The target was 30S ribosomal protein S23 from the Bacteroidota/Chlorobiota group, although the sequence used may represent only one domain. Its binding site comprised a loop at the amino terminus, the helix that follows, and a helical stretch near the carboxyl terminus.

Target sequence: MAKVEKFEDLRCWQEARDLVKEIYGVTGNGKAATDFGFRDQIRRAAISVINNIAEGFGRTSNKEFIRYLEFSFTSSNEVKSLLYVAIDLGYLEVKSATELQQKAEGVKAMNLALIKYLRSKRSKP

The starting binder was an antibody Fv: VH: QVQLVQSGAEVKKPGASVKVSCKAFGYDIDFFYMHWVRQAPGQGLEWVGWILTAFGRTNYAQKFQGRVTMTRDTSISTAYMELSRLRSDDTAVYYCARSDLLVFTLDIWGQGTMVTVSS VL: DIQMTQSPSSVSASVGDRVTIACRASESVYSFLNWYQQRPGKAPQLLIYAASKLQSGVPSRFSGSGSGTDFTLTINSLQPEDFATYYCQQNRKYPHTFGGGTKLEIK

Predicted complex (target, then binder):
Amino acid sequence: MAKVEKFEDLRCWQEARDLVKEIYGVTGNGKAATDFGFRDQIRRAAISVINNIAEGFGRTSNKEFIRYLEFSFTSSNEVKSLLYVAIDLGYLEVKSATELQQKAEGVKAMNLALIKYLRSKRSKP
Amino acid sequence: QVQLVQSGAEVKKPGASVKVSCKAFGYDIDFFYMHWVRQAPGQGLEWVGWILTAFGRTNYAQKFQGRVTMTRDTSISTAYMELSRLRSDDTAVYYCARSDLLVFTLDIWGQGTMVTVSS
Amino acid sequence: DIQMTQSPSSVSASVGDRVTIACRASESVYSFLNWYQQRPGKAPQLLIYAASKLQSGVPSRFSGSGSGTDFTLTINSLQPEDFATYYCQQNRKYPHTFGGGTKLEIK
Repeated sequence: MAKVEKFEDLRCWQEARDLVKEIYGVTGNGKAATDFGFRDQIRRAAISVINNIAEGFGRTSNKEFIRYLEFSFTSSNEVKSLLYVAIDLGYLEVKSATELQQKAEGVKAMNLALIKYLRSKRSKP
Repeated sequence: QVQLVQSGAEVKKPGASVKVSCKAFGYDIDFFYMHWVRQAPGQGLEWVGWILTAFGRTNYAQKFQGRVTMTRDTSISTAYMELSRLRSDDTAVYYCARSDLLVFTLDIWGQGTMVTVSS
Repeated sequence: DIQMTQSPSSVSASVGDRVTIACRASESVYSFLNWYQQRPGKAPQLLIYAASKLQSGVPSRFSGSGSGTDFTLTINSLQPEDFATYYCQQNRKYPHTFGGGTKLEIK
């Protein structure tokens, strides 16, 4: 693995950054912007995706890093779930919401691959 | 030693498909991405896309979307790129290159596979 | 797409010279900028990643600098094996685009 000294250098963090930007973008206009409860909830979930990656990176053990990546994973699922609500309520076009769901799934897959890797390294007797 | 060994040169007619293989030695491909990069004769490098080999998730440059398919077979440590509906401007050397899970630096490259598309 | 512009397209230099190669991005790529060396008939090899970090096994005469849109690869005290084509690549935004290359030739 390449040596990474800052969480900003992590690909998964950069992908999460882009997801957050887009979630704020699509919830800043139209019906989604006026549903404060929905907007607040999906925005908090998106921020949790990126912040848990950064916080986990700062931990001293792989076990702790894995734990935070799991929190990021869970928050990525929450973003996906809320995007279905956005479709059903007509807050987003199906195509737009589906593209964002794929981006959330991409961050989730990166987290899972990293978790799998970190687990393979922690079990040395 | 870590290395990537690609399949041999291909000559194809316009409209055909080509599937290039990339076999990994000395590491577990499940812990890396495999990227594909091409280089037309006398030209620069062009990123085609990547596959996250652990889960098969892909990301393709929009230019290739709908014509490229990247797959892998982890049991034989091999990644594949298939490009369909070939045209003369697809003539290039196609490289596989790995990157780790953390950053997308292309640290190990295959030797390249020349694909020539001619009528 | 982020366009990556390299300059010069070619440079002639002698063994022992110092050479700088510039790379400019059409929008900020922060520090997500890599440098590759490609010898004739060979695959590219990674030299520098994250704008300034030296890949393992790469001689210390290579260095990278810059952030945002303007980047430089510097080669101090050129050796015979350094005569090759050099490419920058951004990996901030898809697609991960390369510069057009800079061919470094012996004078």

Residues are numbered sequentially along each chain, not by an antibody convention. Each design was made from, and compared with, the best one so far, here called the working design. All structures and binding outcomes were computational estimates, and none was measured.

## Design 1: heavy-chain F31E + D100N

In terms of predicted binding, heavy-chain F31E + D100N made the binder inferior to the starting design. In CDR-H1, Phe31 had lain against target Lys116, Tyr117 and Ser120, whereas glutamate offered only a hydrogen bond to Ser120. In CDR-H3, Asn100 lost the hydrogen bond to the backbone of target Ala2, and the two adjacent leucines lost contact with target Met1. Removing an aromatic face was a plausible cost, but the mutations were not separated.

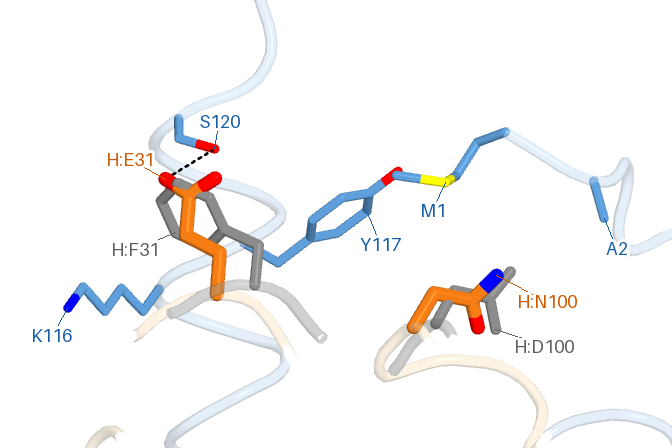
Heavy-chain F31E + D100N near target Met1, Ala2, Lys116, Tyr117 and Ser120, with old side chains gray, new ones orange and target residues blue. The close-ups each come from a single predicted structure, whose polar contacts are dashed; the text follows the consensus of the predictions, so the two can differ.

## Design 2: heavy-chain L101M + L102E

Heavy-chain L101M + L102E merited attention because it greatly impaired modelled binding. These CDR-H3 leucines had together covered target Met1, Val4, Leu10, Ala113, Leu114 and Tyr117. Met101 retained only Ala113, while Glu102 kept Val4, Leu10 and a backbone hydrogen bond with target Arg11. The bond from heavy-chain Asp100 to target Ala2 also disappeared, and a new salt bridge between light-chain Lys53 and target Glu5 did not compensate. A carboxylate probably suited this nonpolar patch poorly, though methionine may have contributed.

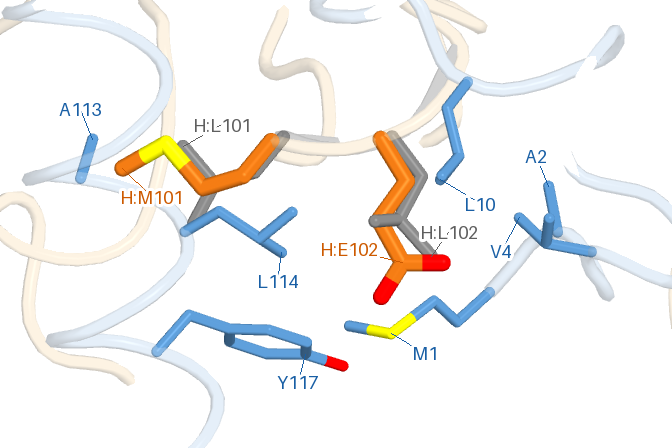
Heavy-chain L101M + L102E with target Met1, Val4, Leu10, Ala113, Leu114 and Tyr117.

## Design 3: heavy-chain D30N

All told, the heavy-chain D30N variant was predicted to bind about as well as the working design. Asp30 in CDR-H1 had formed a salt bridge with target Lys116, while the neutral asparagine made no lasting contact. That ion pair therefore appeared dispensable.

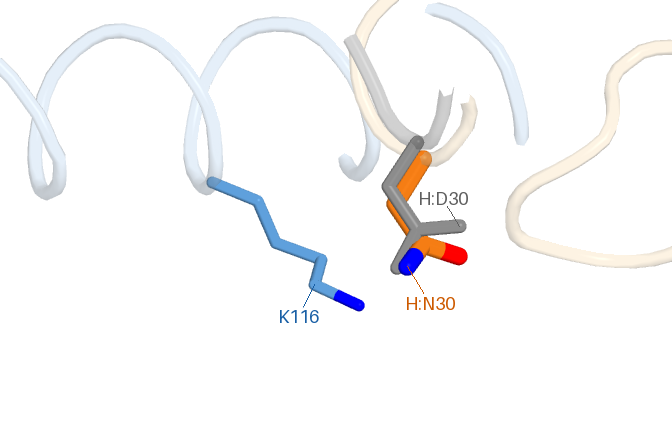
Heavy-chain D30N beside target Lys116.

## Design 4: heavy-chain D28T

The computed verdict on heavy-chain D28T was probably no real difference in affinity. Neither aspartate nor threonine at this CDR-H1 position engaged the target consistently, which fitted the result.

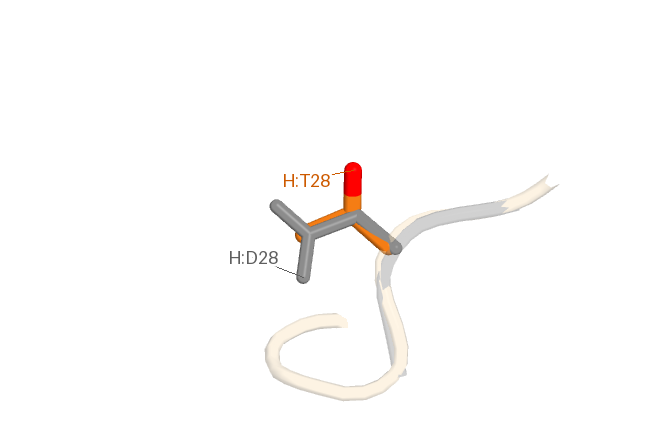
Heavy-chain D28T, with no target residue close enough to be drawn.

## Design 5: heavy-chain L101W

As to binding the target, heavy-chain L101W was predicted to make the binder far inferior to the working design. Leu101 had fitted against target Met1, Ala113 and Tyr117. The variant could not be placed reliably, so its contacts were unknown, but the large, rigid indole may have lacked room.

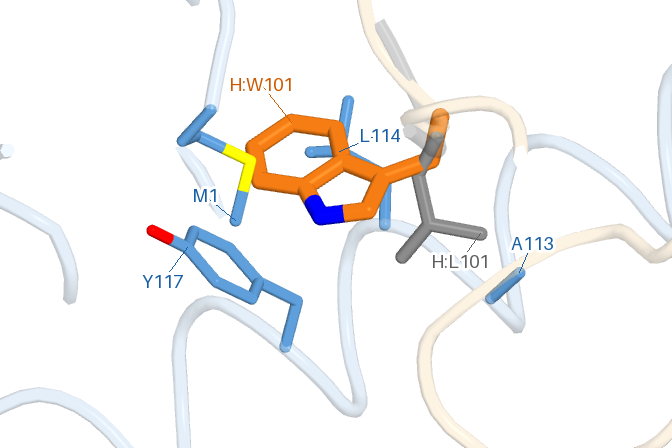
Heavy-chain L101W with target Met1, Ala113, Leu114 and Tyr117.

## Design 6: heavy-chain D100F

Heavy-chain D100F was of interest because it hardly moved predicted binding. Phenylalanine kept the contact with target Met1 and exchanged the Ala2 hydrogen bond for packing against target Tyr117. Heavy-chain Leu101 and Leu102 lost Met1, but Leu101 gained target Leu114, and light-chain Lys53 paired with target Glu5. Gains and losses seemingly cancelled, and the starting design was retained.

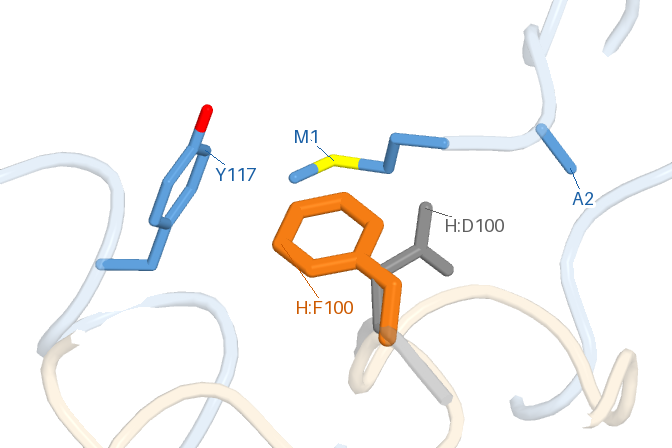
Heavy-chain D100F with target Met1, Ala2 and Tyr117.

## Design 7: heavy-chain L102Y

Overall, the heavy-chain L102Y variant was predicted to bind more strongly. Tyrosine preserved the leucine's contacts with target Met1, Val4, Leu10 and Leu114, along with the backbone bond to Arg11, and also reached target Tyr117. Heavy-chain Leu101 gained contact with Leu114 as well. The ring probably filled this hydrophobic patch more completely, and L102Y entered the working design.

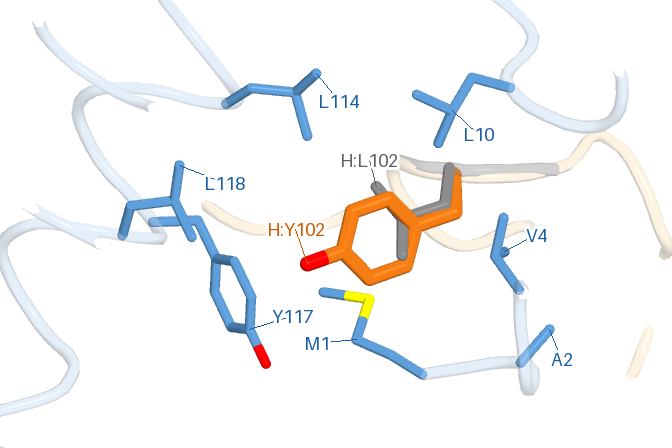
Heavy-chain L102Y among target Met1, Val4, Leu10, Leu114, Tyr117 and Leu118.

## Design 8: heavy-chain D100R

The prediction for heavy-chain D100R was probably a large loss in affinity. Asp100 had touched target Met1 and bonded to the Ala2 backbone, but no dependable complex emerged with arginine. Since phenylalanine had been tolerated, a long, positively charged side chain near the target's amino terminus was a likelier difficulty than bulk alone.

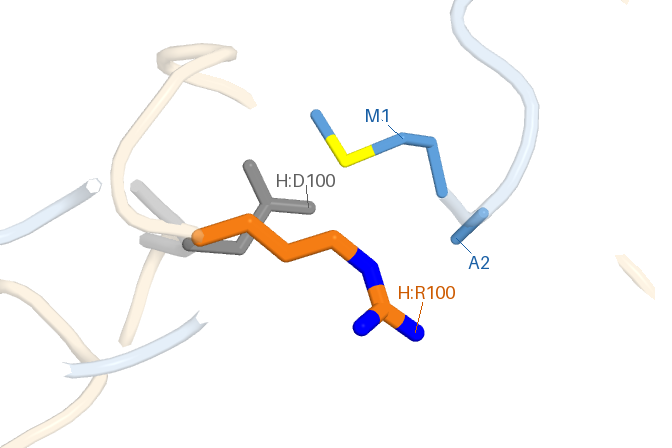
Heavy-chain D100R beside target Met1 and Ala2.

## Design 9: light-chain Y94K

In terms of modelled binding, light-chain Y94K left the binder far inferior to the working design. Tyr94 in CDR-L3 had both rested against target Glu15 and hydrogen-bonded to it. Lysine found no stable partner despite its complementary charge. Heavy-chain Trp50 and Leu101 also lost target Met110 and Leu114, respectively, suggesting that the tyrosine helped seat the wider interface.

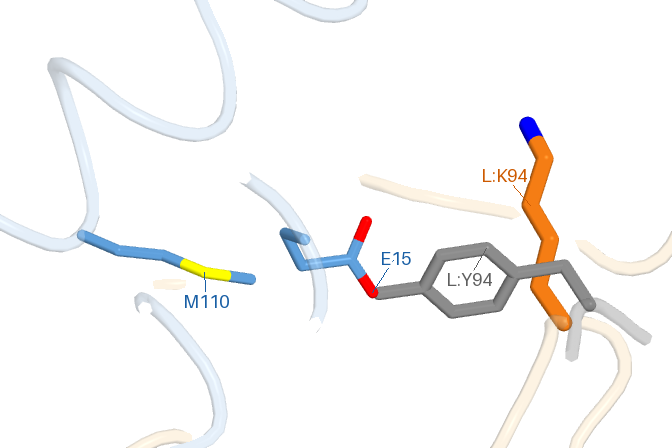
Light-chain Y94K with target Glu15 and Met110.

## Design 10: heavy-chain Y102I + light-chain K53R

Heavy-chain Y102I + light-chain K53R deserved a look because it impaired predicted binding. The smaller Ile102 no longer reached target Leu114 or Tyr117, and heavy-chain Leu101 also lost Leu114. In CDR-L2, Arg53 kept the salt bridge to target Asp9 and added a hydrogen bond to the backbone of target Lys3. Reduced packing plausibly outweighed that bond, although neither mutation was tested alone.

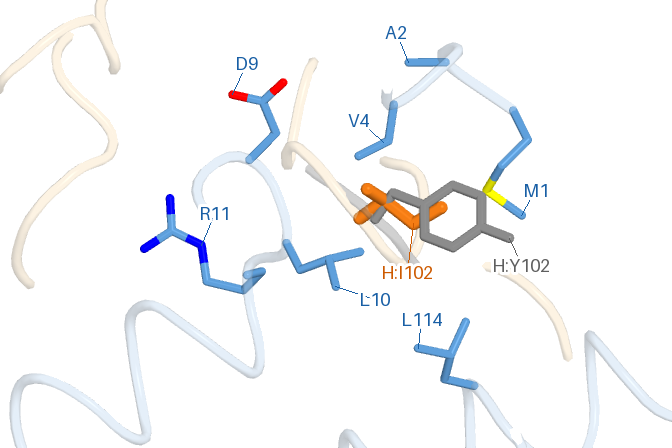
Heavy-chain Y102I with target Met1, Val4, Leu10, Arg11 and Leu114.

## Design 11: light-chain R92D

On balance, the light-chain R92D variant was expected to bind more weakly. Arg92 in CDR-L3 had formed a salt bridge with target Asp18 while lying near the like-charged target Arg17. Aspartate did not pair with Arg17 and merely grazed target Arg11. The original attraction apparently mattered more than the repulsion.

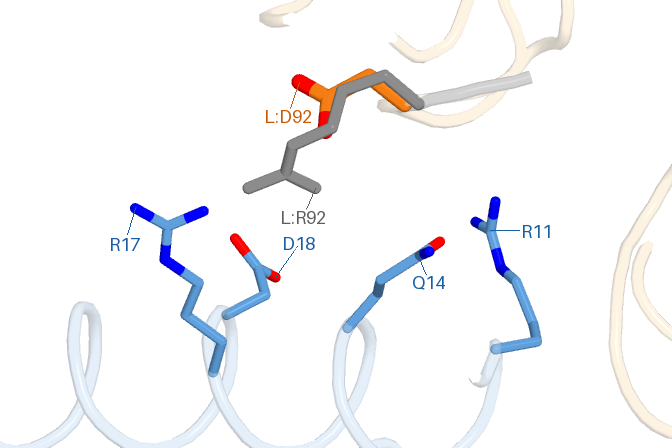
Light-chain R92D with target Arg11, Gln14, Arg17 and Asp18.

## Design 12: heavy-chain L52Y + light-chain R92S

The computed reading of heavy-chain L52Y + light-chain R92S was probably a large drop in affinity. Leu52 in CDR-H2 had sat against target Ala109 and Ala113, but the variant yielded no trustworthy binding geometry. Tyrosine may have crowded those alanines, and serine could not form a salt bridge with target Asp18. Either change, or both, could have been responsible.

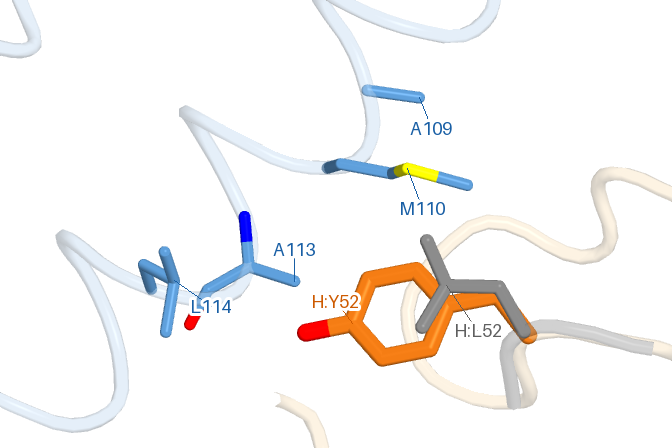
Heavy-chain L52Y, laid onto the earlier design's pose, with target Ala109, Met110, Ala113 and Leu114.

## Design 13: heavy-chain F55L

With respect to predicted binding, heavy-chain F55L made the binder inferior to the working design. Phe55 in CDR-H2 had covered target Leu112 and Ala113. Leucine kept Leu112 but traded Ala113 for Ala109, and heavy-chain Trp50 lost target Met110. The broader ring may have held this loop better against the helix.

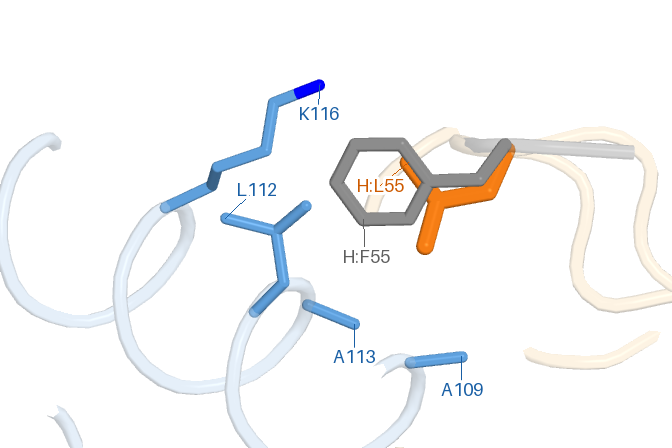
Heavy-chain F55L with target Ala109, Leu112, Ala113 and Lys116.

## Design 14: heavy-chain R57Y + light-chain F32N

Heavy-chain R57Y + light-chain F32N merited attention because it improved modelled binding. In CDR-H2, Tyr57 gave up the hydrogen bond to the side chain of target Gln102, kept the one to its backbone, and extended the packing on target Glu105 and Gly106 to Ala109. In CDR-L1, Asn32 replaced packing against target Gln14 with a hydrogen bond, a natural pairing of two amides. Either could have supplied the gain, and both joined the working design.

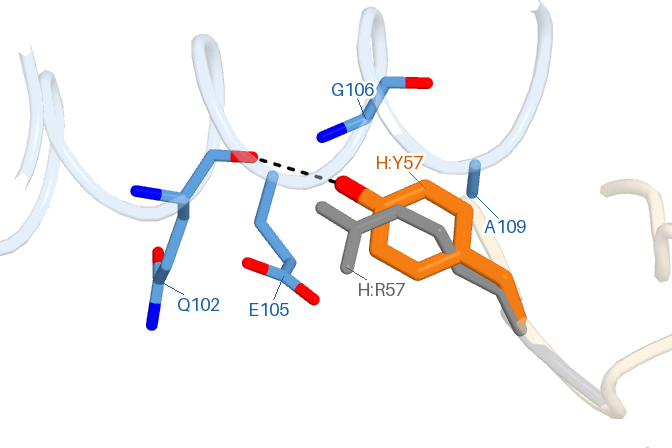
Heavy-chain R57Y with target Gln102, Glu105, Gly106 and Ala109.

## Design 15: heavy-chain Y57F + light-chain Y94R

All told, the heavy-chain Y57F + light-chain Y94R variant was predicted to bind more weakly. Lacking the hydroxyl, Phe57 lost the bond to target Gln102, as well as contact with Gly106. Arg94 replaced tyrosine's packing and hydrogen bond with a salt bridge to target Glu15, but approached the positively charged target Lys103. Each change offered a possible explanation.

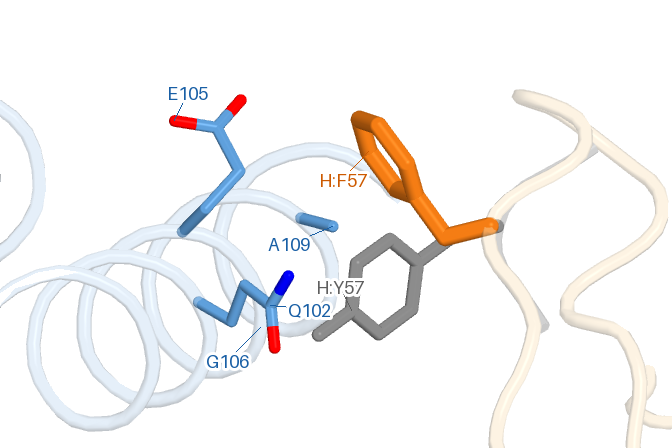
Heavy-chain Y57F with target Gln102, Glu105, Gly106 and Ala109.

## Design 16: heavy-chain Y57R + light-chain Y49H

The prediction for heavy-chain Y57R + light-chain Y49H was probably no real change in affinity. Arg57 recovered its second hydrogen bond to target Gln102 and relinquished Ala109. Framework Tyr49 had only brushed target Ala2 and Lys3, and histidine made no persistent contact. The tie hinted that light-chain Asn32 had contributed to the earlier gain, although Y49H confounded the comparison. Neither mutation was kept.

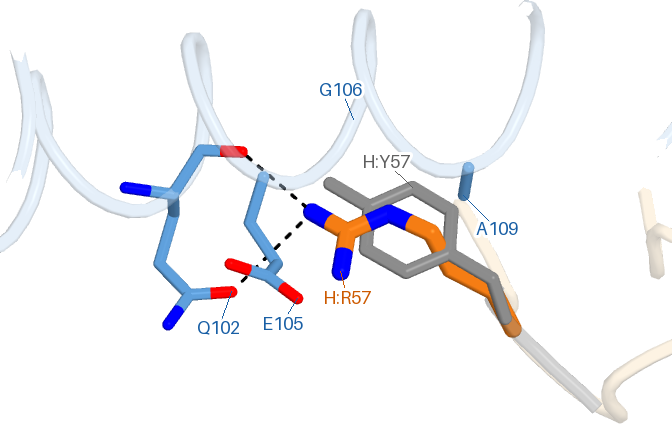
Heavy-chain Y57R with target Gln102, Glu105, Gly106 and Ala109.

## The resulting interface

Design 14 was the best overall, carrying heavy-chain R57Y + L102Y and light-chain F32N. Its interface was modelled with confidence, and its predicted binding was far better than at the start.

Its sequence was: VH: QVQLVQSGAEVKKPGASVKVSCKAFGYDIDFFYMHWVRQAPGQGLEWVGWILTAFGYTNYAQKFQGRVTMTRDTSISTAYMELSRLRSDDTAVYYCARSDLYVFTLDIWGQGTMVTVSS VL: DIQMTQSPSSVSASVGDRVTIACRASESVYSNLNWYQQRPGKAPQLLIYAASKLQSGVPSRFSGSGSGTDFTLTINSLQPEDFATYYCQQNRKYPHTFGGGTKLEIK

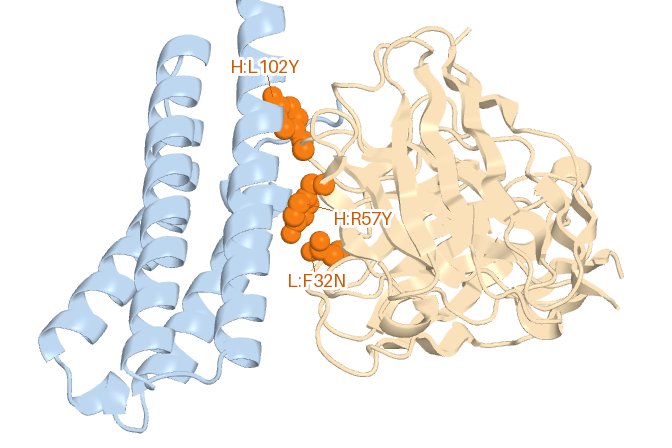
The whole final complex, with the target pale blue, the binder pale orange and side chains that differ from the start as orange spheres.

The predictions favored a closely fitted hydrophobic center, with heavy-chain Leu101 and Tyr102 together covering target Met1, Val4, Leu10, Ala113, Leu114 and Tyr117. Along the carboxyl-terminal helix, they favored phenylalanine at heavy-chain position 55 and, on evidence from paired mutations only, Phe31, Leu52 and a hydrogen-bond donor, tyrosine or arginine, at position 57. The light chain suited the more polar first helix, with Tyr94 against target Glu15, Arg92 against target Asp18 and, less certainly, Asn32 against target Gln14.

Heavy-chain positions 28 and 30 tolerated the substitutions tried, and position 100 accepted phenylalanine. The clearest changes to avoid were arginine at heavy-chain 100, tryptophan at heavy-chain 101, lysine at light-chain 94 and charge reversal at light-chain 92. Designs with glutamate or isoleucine at heavy-chain 102 were also disfavored, although each carried a second mutation.